The target was a PaaI family thioesterase from Alphaproteobacteria.

Target sequence: MTPPDAGNAAAAADVPPHFELLRDASGFGGLVGPLYIRKPRDGRTFAWGFRVADKHLNIGGIVHGGMLVTFADQCLGALAFFAAGKQPSSTVDLAASFVAPGRPGDWIECTGAVSRVTRELVFVTGRVTADDRTLVELKGIWKRLDRWLGEKPSKSPR

Starting minibinder sequence: MRFLELWKFKKSLSKGQGDLEDLIKYIEKTPSDSEANMVFDMMFDFEEQDAIESLEKEKGLSLREAMILYLKQNPDFIEKFKQ

Here is the predicted structure of the unmutated complex.
């Protein structure tokens, strides 16, 4: 894998302390990234983060609401994964209330909390922020999986 | 699918089935960086992930190689999955 170059070096210099680049640079995560994680240890709380770049903006020059939902879906999905003992899960529901715009150059973070883990579901709440400004409030539900949803049909009939 | 296989393997370890060499073989056979990242995420806690990342950096290893080295250096690793 060829690392990103001069532009990403400038972005890396602007990354707040304790955020680490997420490894998955493939697929949709790579398209919307780079994305960062702050691991919950040493008194630090779990968070994801990204620096707003031109590709994240809508026509009006503010962060696209779809980008904020995409970012939150991935962050809260990771939270659900941890809460389920690292069991795979998929999004069933994610409701977003947009309360303030994200702007070019913002460092945007997503945090969340687990409301409940059942045998089949994980319920979470989340918040997307830029500094002290709340951009999005979220509630979501993940379905715990015993097989991968994109899996091709097996030979075993039902 | 390798994701389902890994999850099933992890559950089998909690039942005392499988060993460290089985995990090492699984890692060696991952067909993509994305699947190797999945093993990294699913099987190792954050402290273990930090140790593996240090091996990558210090020894110039791929993620697969670093995970395998870590497991060889920590032969009791699978005991954490047993009840």
């Amino acid at each position: 894998m060829t690392p990103p170059d001069a532009g990403n070096a400038a972005a890396a210099a602007d990354v707040p302390p304790h955020f680490e680049l997420l490894r998955d640079a493939s697929g949709f995560g790579g398209l919307v990234g780079p994305l960062y994680i702050r691991k919950p240890r040493d008194g630090r709380t779990f968070a994801w983060g990204f620096r707003v770049a031109d590709k994240h903006l809508n026509i009006g020059g503010i962060v696209h609401g779809g980008m904020l939902v995409t970012f939150a879906d991935q962050c809260l999905g990771a939270l659900a994964f941890f809460a389920a003992g690292k069991q795979p899960s998929s999004t069933v529901d994610l409701a977003a209330s947009f309360v303030a715009p994200g702007r070019p150059g913002d460092w945007i973070e997503c945090t969340g909390a687990v409301s409940r883990v059942t045998r089949e579901l994980v319920f979470v709440t989340g918040r997307v922020t830029a500094d002290d400004r709340t951009l999005v409030e979220l509630k979501g539900i993940w379905k715990r999986l015993d097989r991968w949803l994109g899996e091709k049909p097996s030979k075993s009939p039902r | 699918m390798r994701f389902l296989e890994l999850w099933k393997f992890k559950k089998s370890l909690s039942k005392g089935q499988g060993d460290l060499e089985d995990l090492i073989k699984y890692i060696e056979k991952t067909p993509s960086d994305s699947e190797a990242n999945m093993v990294f995420d699913m099987m190792f806690d954050f402290e273990e992930q930090d140790a593996i990342e240090s091996l990558e950096k210090e020894k110039g290893l791929s993620l697969r190689e670093a995970m395998i080295l870590y497991l060889k250096q920590n032969p009791d690793f699978i005991e954490k999955f047993k009840q």

All structures and binding effects described here were predicted by computation, and none was measured.

## Step 1: W7L

According to the prediction, the W7L variant, altered in helix 1, bound the target worse than the starting design. The binder's Trp7 had rested against target Lys86, Gln87 and Pro88. Leucine may have been too small to cover this stretch, although the variant could not be placed reliably on the target.

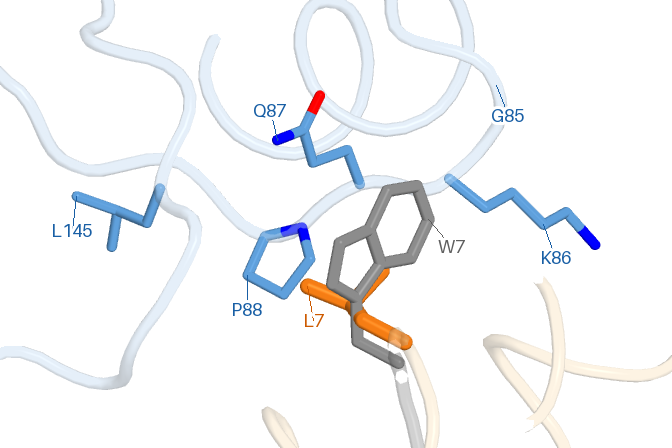
W7L overlaid on the earlier pose near target Gly85, Lys86, Gln87, Pro88 and Leu145, with the old side chain gray, the new one orange and target residues blue. Dashes in these pictures mark polar contacts in a single prediction; the discussion ignores those that don't recur across predictions.

## Step 2: F46A and E53Y

The variant with F46A and E53Y, both in helix 4, was expected to bind less tightly than the starting design. The binder's Phe46 had packed against target Lys39, Pro40 and Phe82, while its Glu53 formed salt bridges with target Arg23 and Lys39. No dependable pose emerged, and the loss of either the ring or the charge could have been responsible.

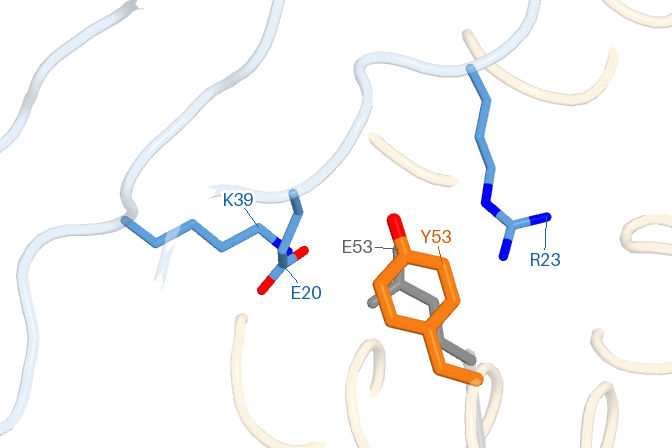
E53Y with target Glu20, Arg23 and Lys39.

## Step 3: S34D and L63F

With S34D in helix 3 and L63F in helix 5, engagement with the target likely faded relative to the starting design. The binder's Ser34 had only grazed target Ser26, and its Leu63 had lain against target Arg23. The variant's placement was uncertain, leaving the cause unresolved.

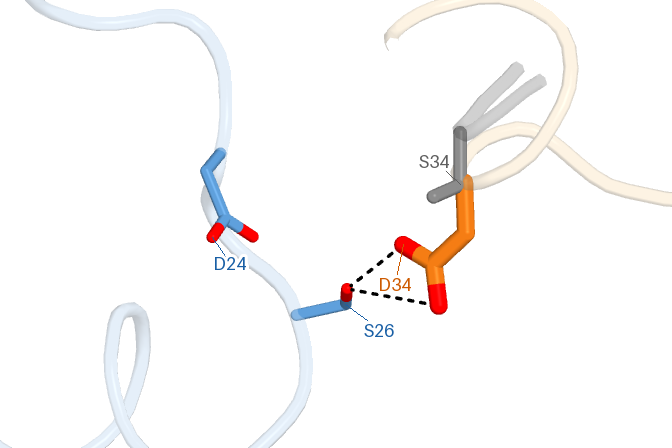
S34D with target Asp24 and Ser26.

## Step 4: F44E

If tested, F44E was expected to come out behind the starting design. Phe44, in the binder loop between helices 3 and 4, had made a backbone hydrogen bond to target Lys86. Glutamate could in principle make the same bond, so this contact did not explain the result, and there was no trustworthy new pose to examine.

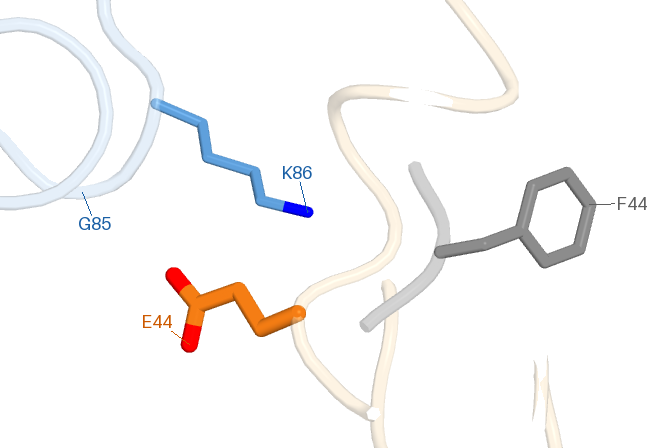
F44E overlaid on the earlier pose beside target Gly85 and Lys86.

## Step 5: E56Y

With E56Y in helix 4, the modelled complex seemed about as tightly bound as before. The binder's Glu56 had formed a salt bridge with target Arg23, and tyrosine packed against that arginine instead. Elsewhere, binder Lys8 gained a salt bridge to target Glu151, while binder Lys10 and Glu53 lost their links to target Gly85 and Lys39, respectively. These changes may have balanced out, and the starting design was retained.

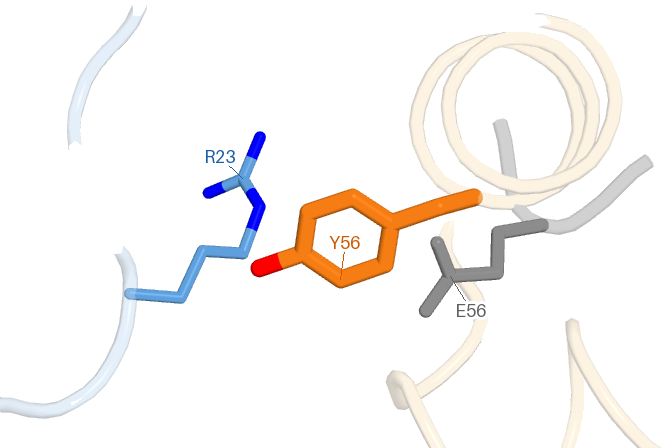
E56Y beside target Arg23.

## Step 6: F40D and F44I

The variant carrying F40D in helix 3 and F44I in the following loop was predicted to bind worse than the starting design. The binder's Phe40 had leaned on target Arg23, and the backbone of its Phe44 had bonded to target Lys86. Aspartate might have paired with the arginine, but no reliable arrangement was found, and the two effects could not be separated.

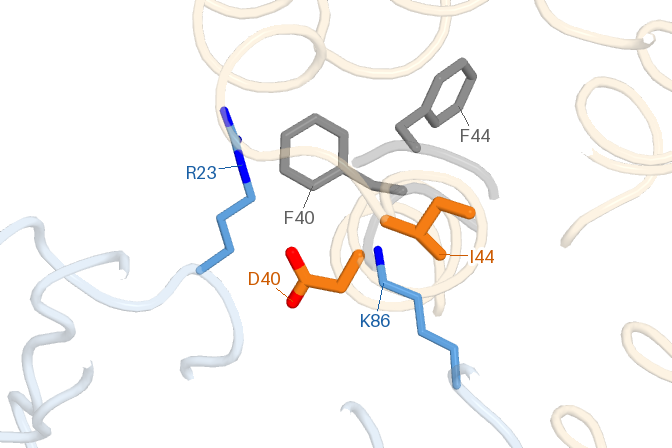
F40D and F44I overlaid on the earlier pose with target Arg23 and Lys86.

## Step 7: M42E and D50E

The variant with M42E in helix 3 and D50E in helix 4 was expected to bind less tightly than the starting design. The binder's Met42 had packed against target Phe81 and Pro88, and its Asp50 had paired with target Lys39 and Arg41. Placing a charge against a nonpolar patch was a plausible cost, but with the new pose uncertain, an effect of the longer acid at position 50 could not be excluded.

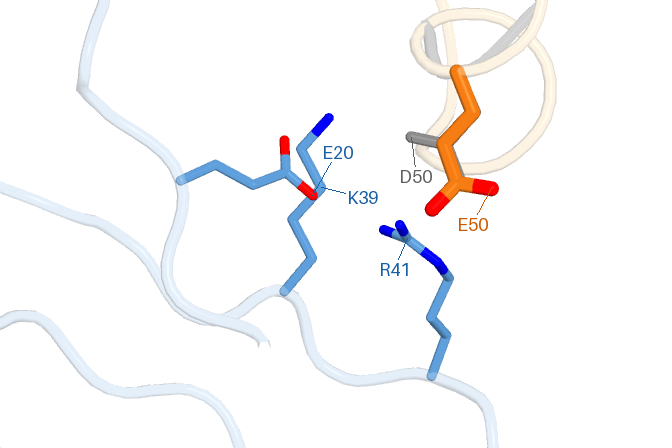
D50E overlaid on the earlier pose with target Glu20, Lys39 and Arg41.

## Step 8: D41W

With D41W in helix 3, predicted engagement with the target intensified greatly over the starting design. The binder's Asp41 had offered only a backbone hydrogen bond to target Lys86. Tryptophan kept that bond and added packing against target Leu22, Ile37, Lys39 and Phe82.

The broad indole ring probably covered a largely nonpolar surface that a short, charged side chain could not use. This apparently outweighed the loss of packing between target Arg23 and binder Asn37, Phe40 and Leu63. The variant became the best design so far, and D41W was carried forward.

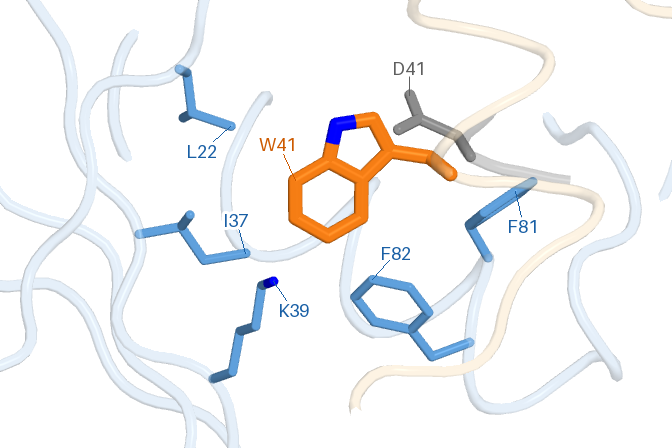
D41W with target Leu22, Ile37, Lys39, Phe81 and Phe82.

## Step 9: D19T and E53Q

In a test, D19T with E53Q was expected to finish about level with the best design so far. Binder position 19, in a loop, made no lasting target contact with either side chain. In helix 4, Gln53 replaced the salt bridges to target Arg23 and Lys39 with hydrogen bonds to target Glu20 and Lys39. Neither mutation was kept.

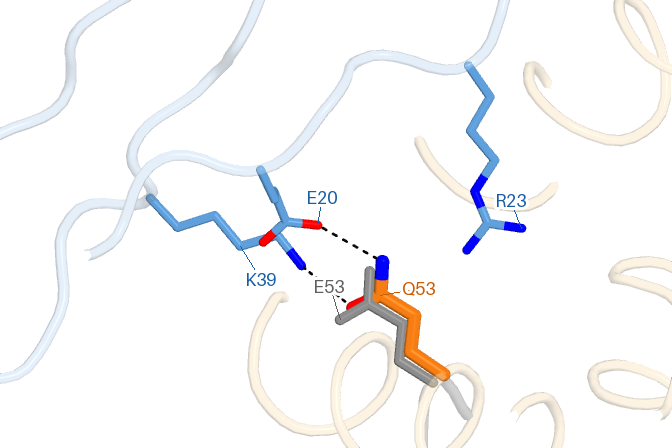
E53Q with target Glu20, Arg23 and Lys39.

## Step 10: E53Q

With E53Q alone, the computed complex seemed about as tightly bound as that of the best design so far. Binder Gln53 again bonded to target Glu20 and Lys39, and binder Ser34 gained a hydrogen bond to target Ser26. Removing the charge sacrificed salt bridges but probably also relieved repulsion from target Glu20, making a roughly even trade. Glutamate was retained.

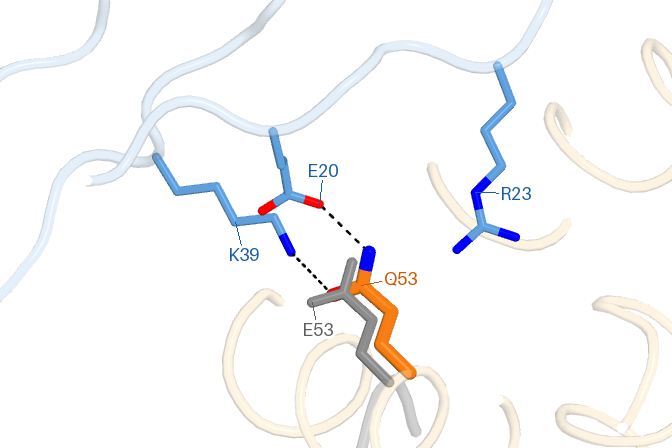
E53Q beside target Glu20, Arg23 and Lys39.

## Step 11: E47Q and E56A

According to the prediction, the variant with E47Q and E56A in helix 4 bound worse than the best design so far. Binder position 47 had no persistent target contact before or after, whereas Ala56 gave up the salt bridge to target Arg23. Binder Lys10 and Glu53 also lost their respective links to target Gly85 and Lys39. Unlike tyrosine earlier, alanine offered no replacement packing, which may have mattered, although E47Q could also have contributed.

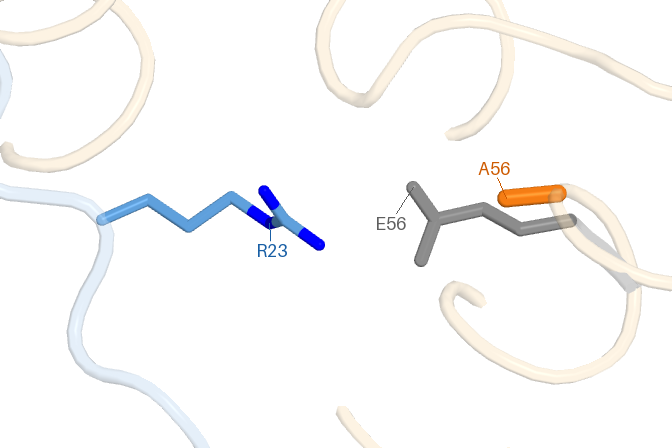
E56A beside target Arg23.

## Step 12: W7Y and G18L

The variant with W7Y and G18L was expected to bind about as well as the best design so far, and was not adopted. Binder Tyr7 still lay against target Gln87 and Pro88, though no longer Lys86, and binder Leu63 regained target Arg23. Loop position 18 of the binder formed no stable contact in either form. Set beside W7L, this suggested that an aromatic ring suited position 7.

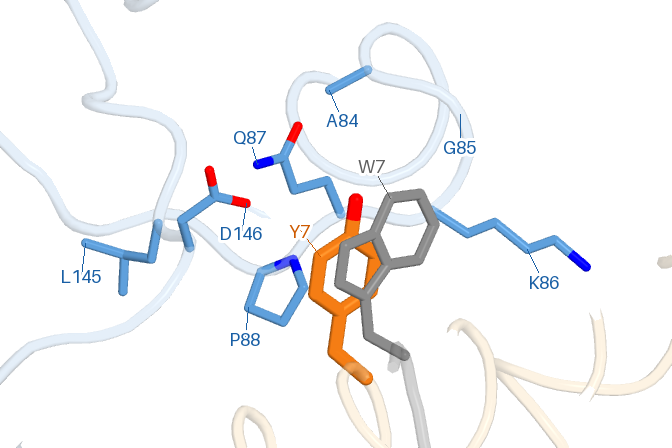
W7Y with target Ala84 through Pro88, Leu145 and Asp146.

## Step 13: S34K and M42D

With S34K and M42D in helix 3, engagement likely weakened relative to the best design so far. The binder's Ser34 had hydrogen-bonded to target Asp24, whereas lysine merely brushed target Ser26. Binder Asp42 still touched target Phe81 and made a backbone bond to target Lys86, but lost methionine's packing against target Pro88. The bond from binder Lys10 to target Gly85 also disappeared. As in step 7, an acid may have been ill suited to the nonpolar patch, though neither step isolated it.

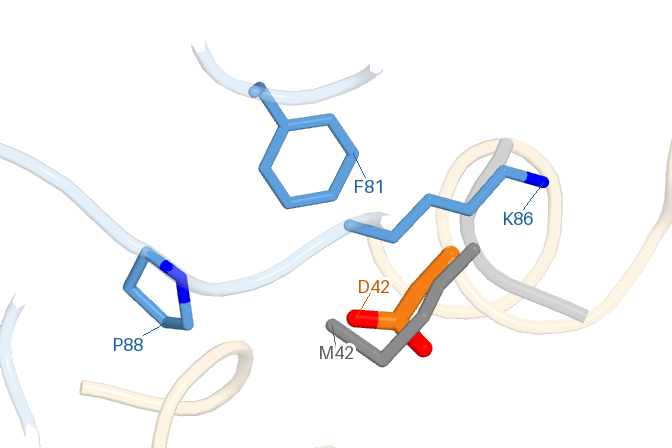
M42D with target Phe81, Lys86 and Pro88.

## Step 14: M1N

If tested, M1N at the binder's N-terminus was expected to come out roughly level with the best design so far. Asparagine lost methionine's packing against target Trp148, while binder Asn37 and Leu63 returned to target Arg23. The terminal contact thus seemed either minor or readily offset, and the mutation was set aside.

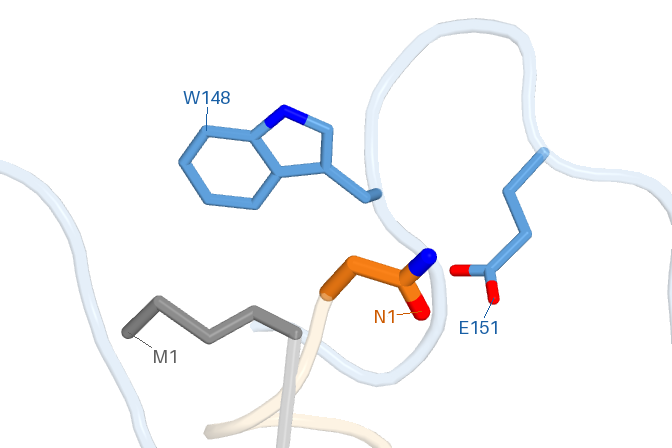
M1N with target Trp148 and Glu151.

## Step 15: M1Y

With M1Y, the modelled complex seemed about as tightly bound as that of the best design so far. Tyrosine rested on target Trp148, as methionine had. Binder Ser34 and Leu63 picked up target Ser26 and Arg23, respectively, while binder Glu53 lost its salt bridge to target Lys39. The ring brought no evident advantage and was not kept.

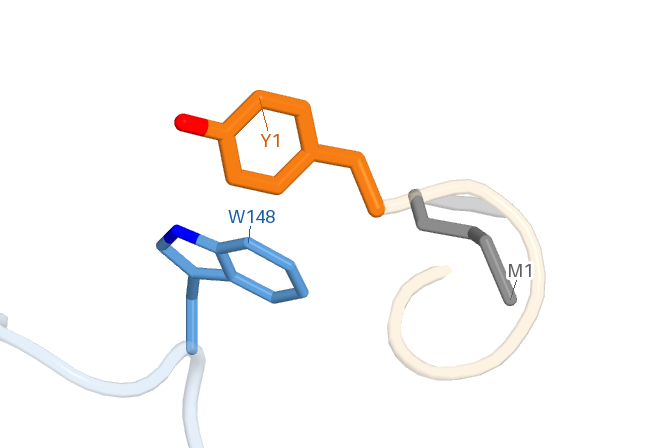
M1Y beside target Trp148.

## Step 16: F46G

The F46G variant was predicted to bind worse than the best design so far. The binder's Phe46 had covered target Lys39, Pro40 and Phe82, whereas glycine scarcely reached target Arg41. Binder Trp41 also lost contact with target Leu22, and binder Lys10 with target Gly85. This single mutation supported a role for the ring's packing, although glycine may also have destabilized helix 4.

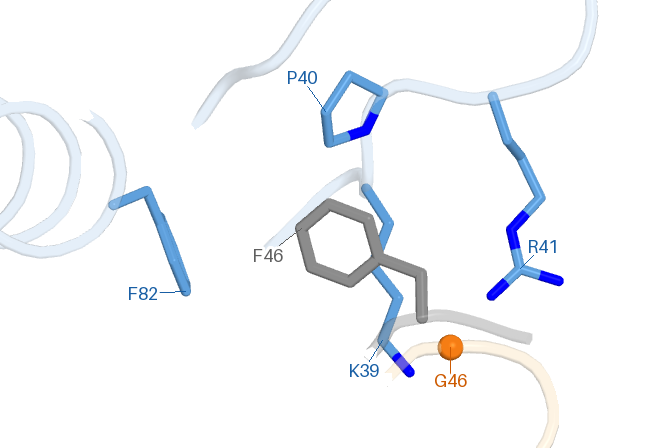
F46G with target Lys39, Pro40, Arg41 and Phe82.

## Step 17: M1L and K10R

The variant with M1L at the N-terminus and K10R in helix 1 was expected to bind more tightly than the best design so far. Binder Leu1 preserved the packing against target Trp148. Binder Arg10 kept the hydrogen bond to the backbone of target Gly85 and also lay against target Lys86, despite their like charges. Binder Ser34 gained a bond to target Ser26, and binder Asn37 and Leu63 regained target Arg23. The added packing may have outweighed the repulsion, but neither mutation could be credited alone. Both were carried forward.

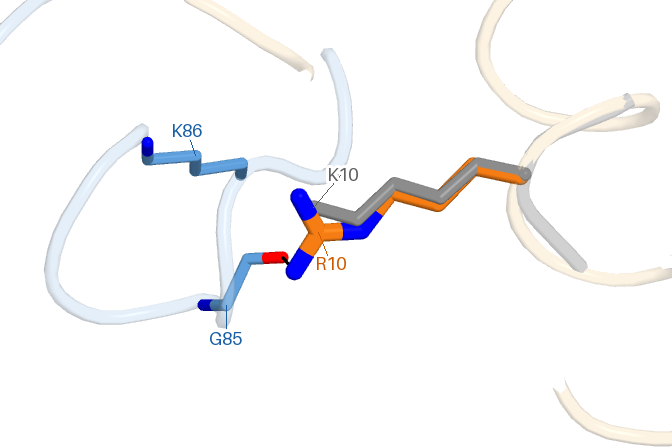
K10R with target Gly85 and Lys86.

## Step 18: W41V and E56Y

With W41V and E56Y, predicted engagement faded sharply relative to the best design so far. Binder Val41 kept the backbone bond to target Lys86 and touched target Phe81, but lost tryptophan's packing against target Leu22, Ile37, Lys39 and Phe82. Binder Tyr56 only skimmed target Arg23, where there had been a salt bridge. Binder Ser34, Met42 and Glu53 also lost their respective links to target Ser26, Pro88 and Lys39. Since E56Y alone had made little difference in the starting design, removal of the indole was the likelier cause, though it was not tested separately here.

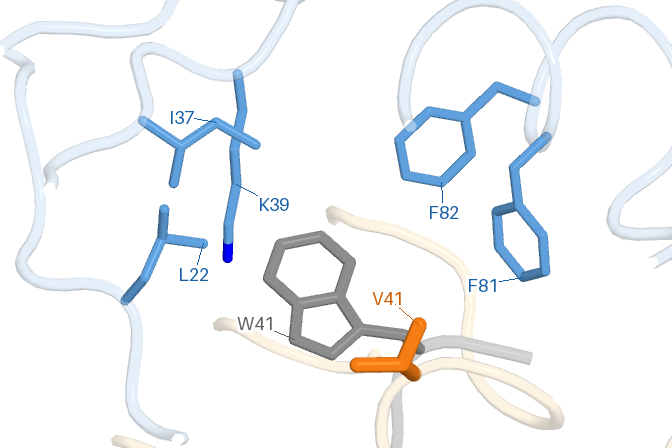
W41V with target Leu22, Ile37, Lys39, Phe81 and Phe82.

## The resulting design

The best design overall came from step 17 and carried M1L, K10R and D41W. It was predicted to bind far better than the starting design, with a confidently modelled interface.

Final sequence: LRFLELWKFRKSLSKGQGDLEDLIKYIEKTPSDSEANMVFWMMFDFEEQDAIESLEKEKGLSLREAMILYLKQNPDFIEKFKQ

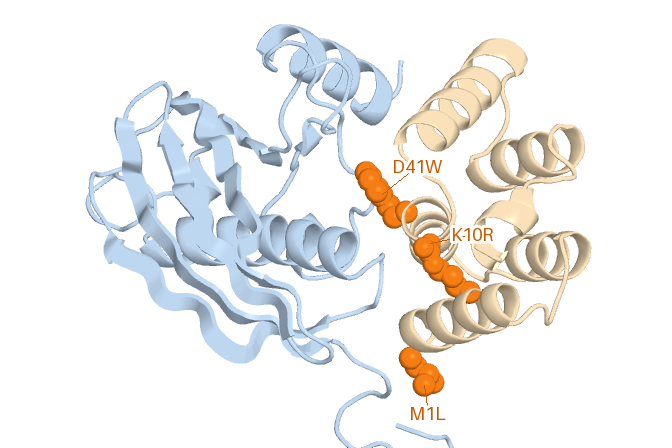
The final complex, with the target pale blue, the binder pale orange and the side chains changed by M1L, K10R and D41W as orange spheres.

Above all, the predictions favored tryptophan at binder position 41, spanning target Leu22, Ile37, Lys39 and Phe82, with binder Phe46 covering the adjoining surface. They also favored an aromatic residue at position 7 against target Gln87 and Pro88 and, less certainly, a nonpolar one at position 42 against target Phe81 and Pro88. Binder Leu1 and Arg10 were favored as a pair, although position 1 alone tolerated quite different side chains.

Around this core, the acids of helix 4 met target Arg23, Lys39 and Arg41, but some salt bridges were replaceable: glutamine at position 53 and, in the starting design, tyrosine at position 56 served about equally well by making other contacts. The predictions disfavored small side chains at binder positions 7, 41 and 46, glutamate in place of binder Phe44 and, on the evidence of paired mutations only, alanine at position 56 or an acid at position 42.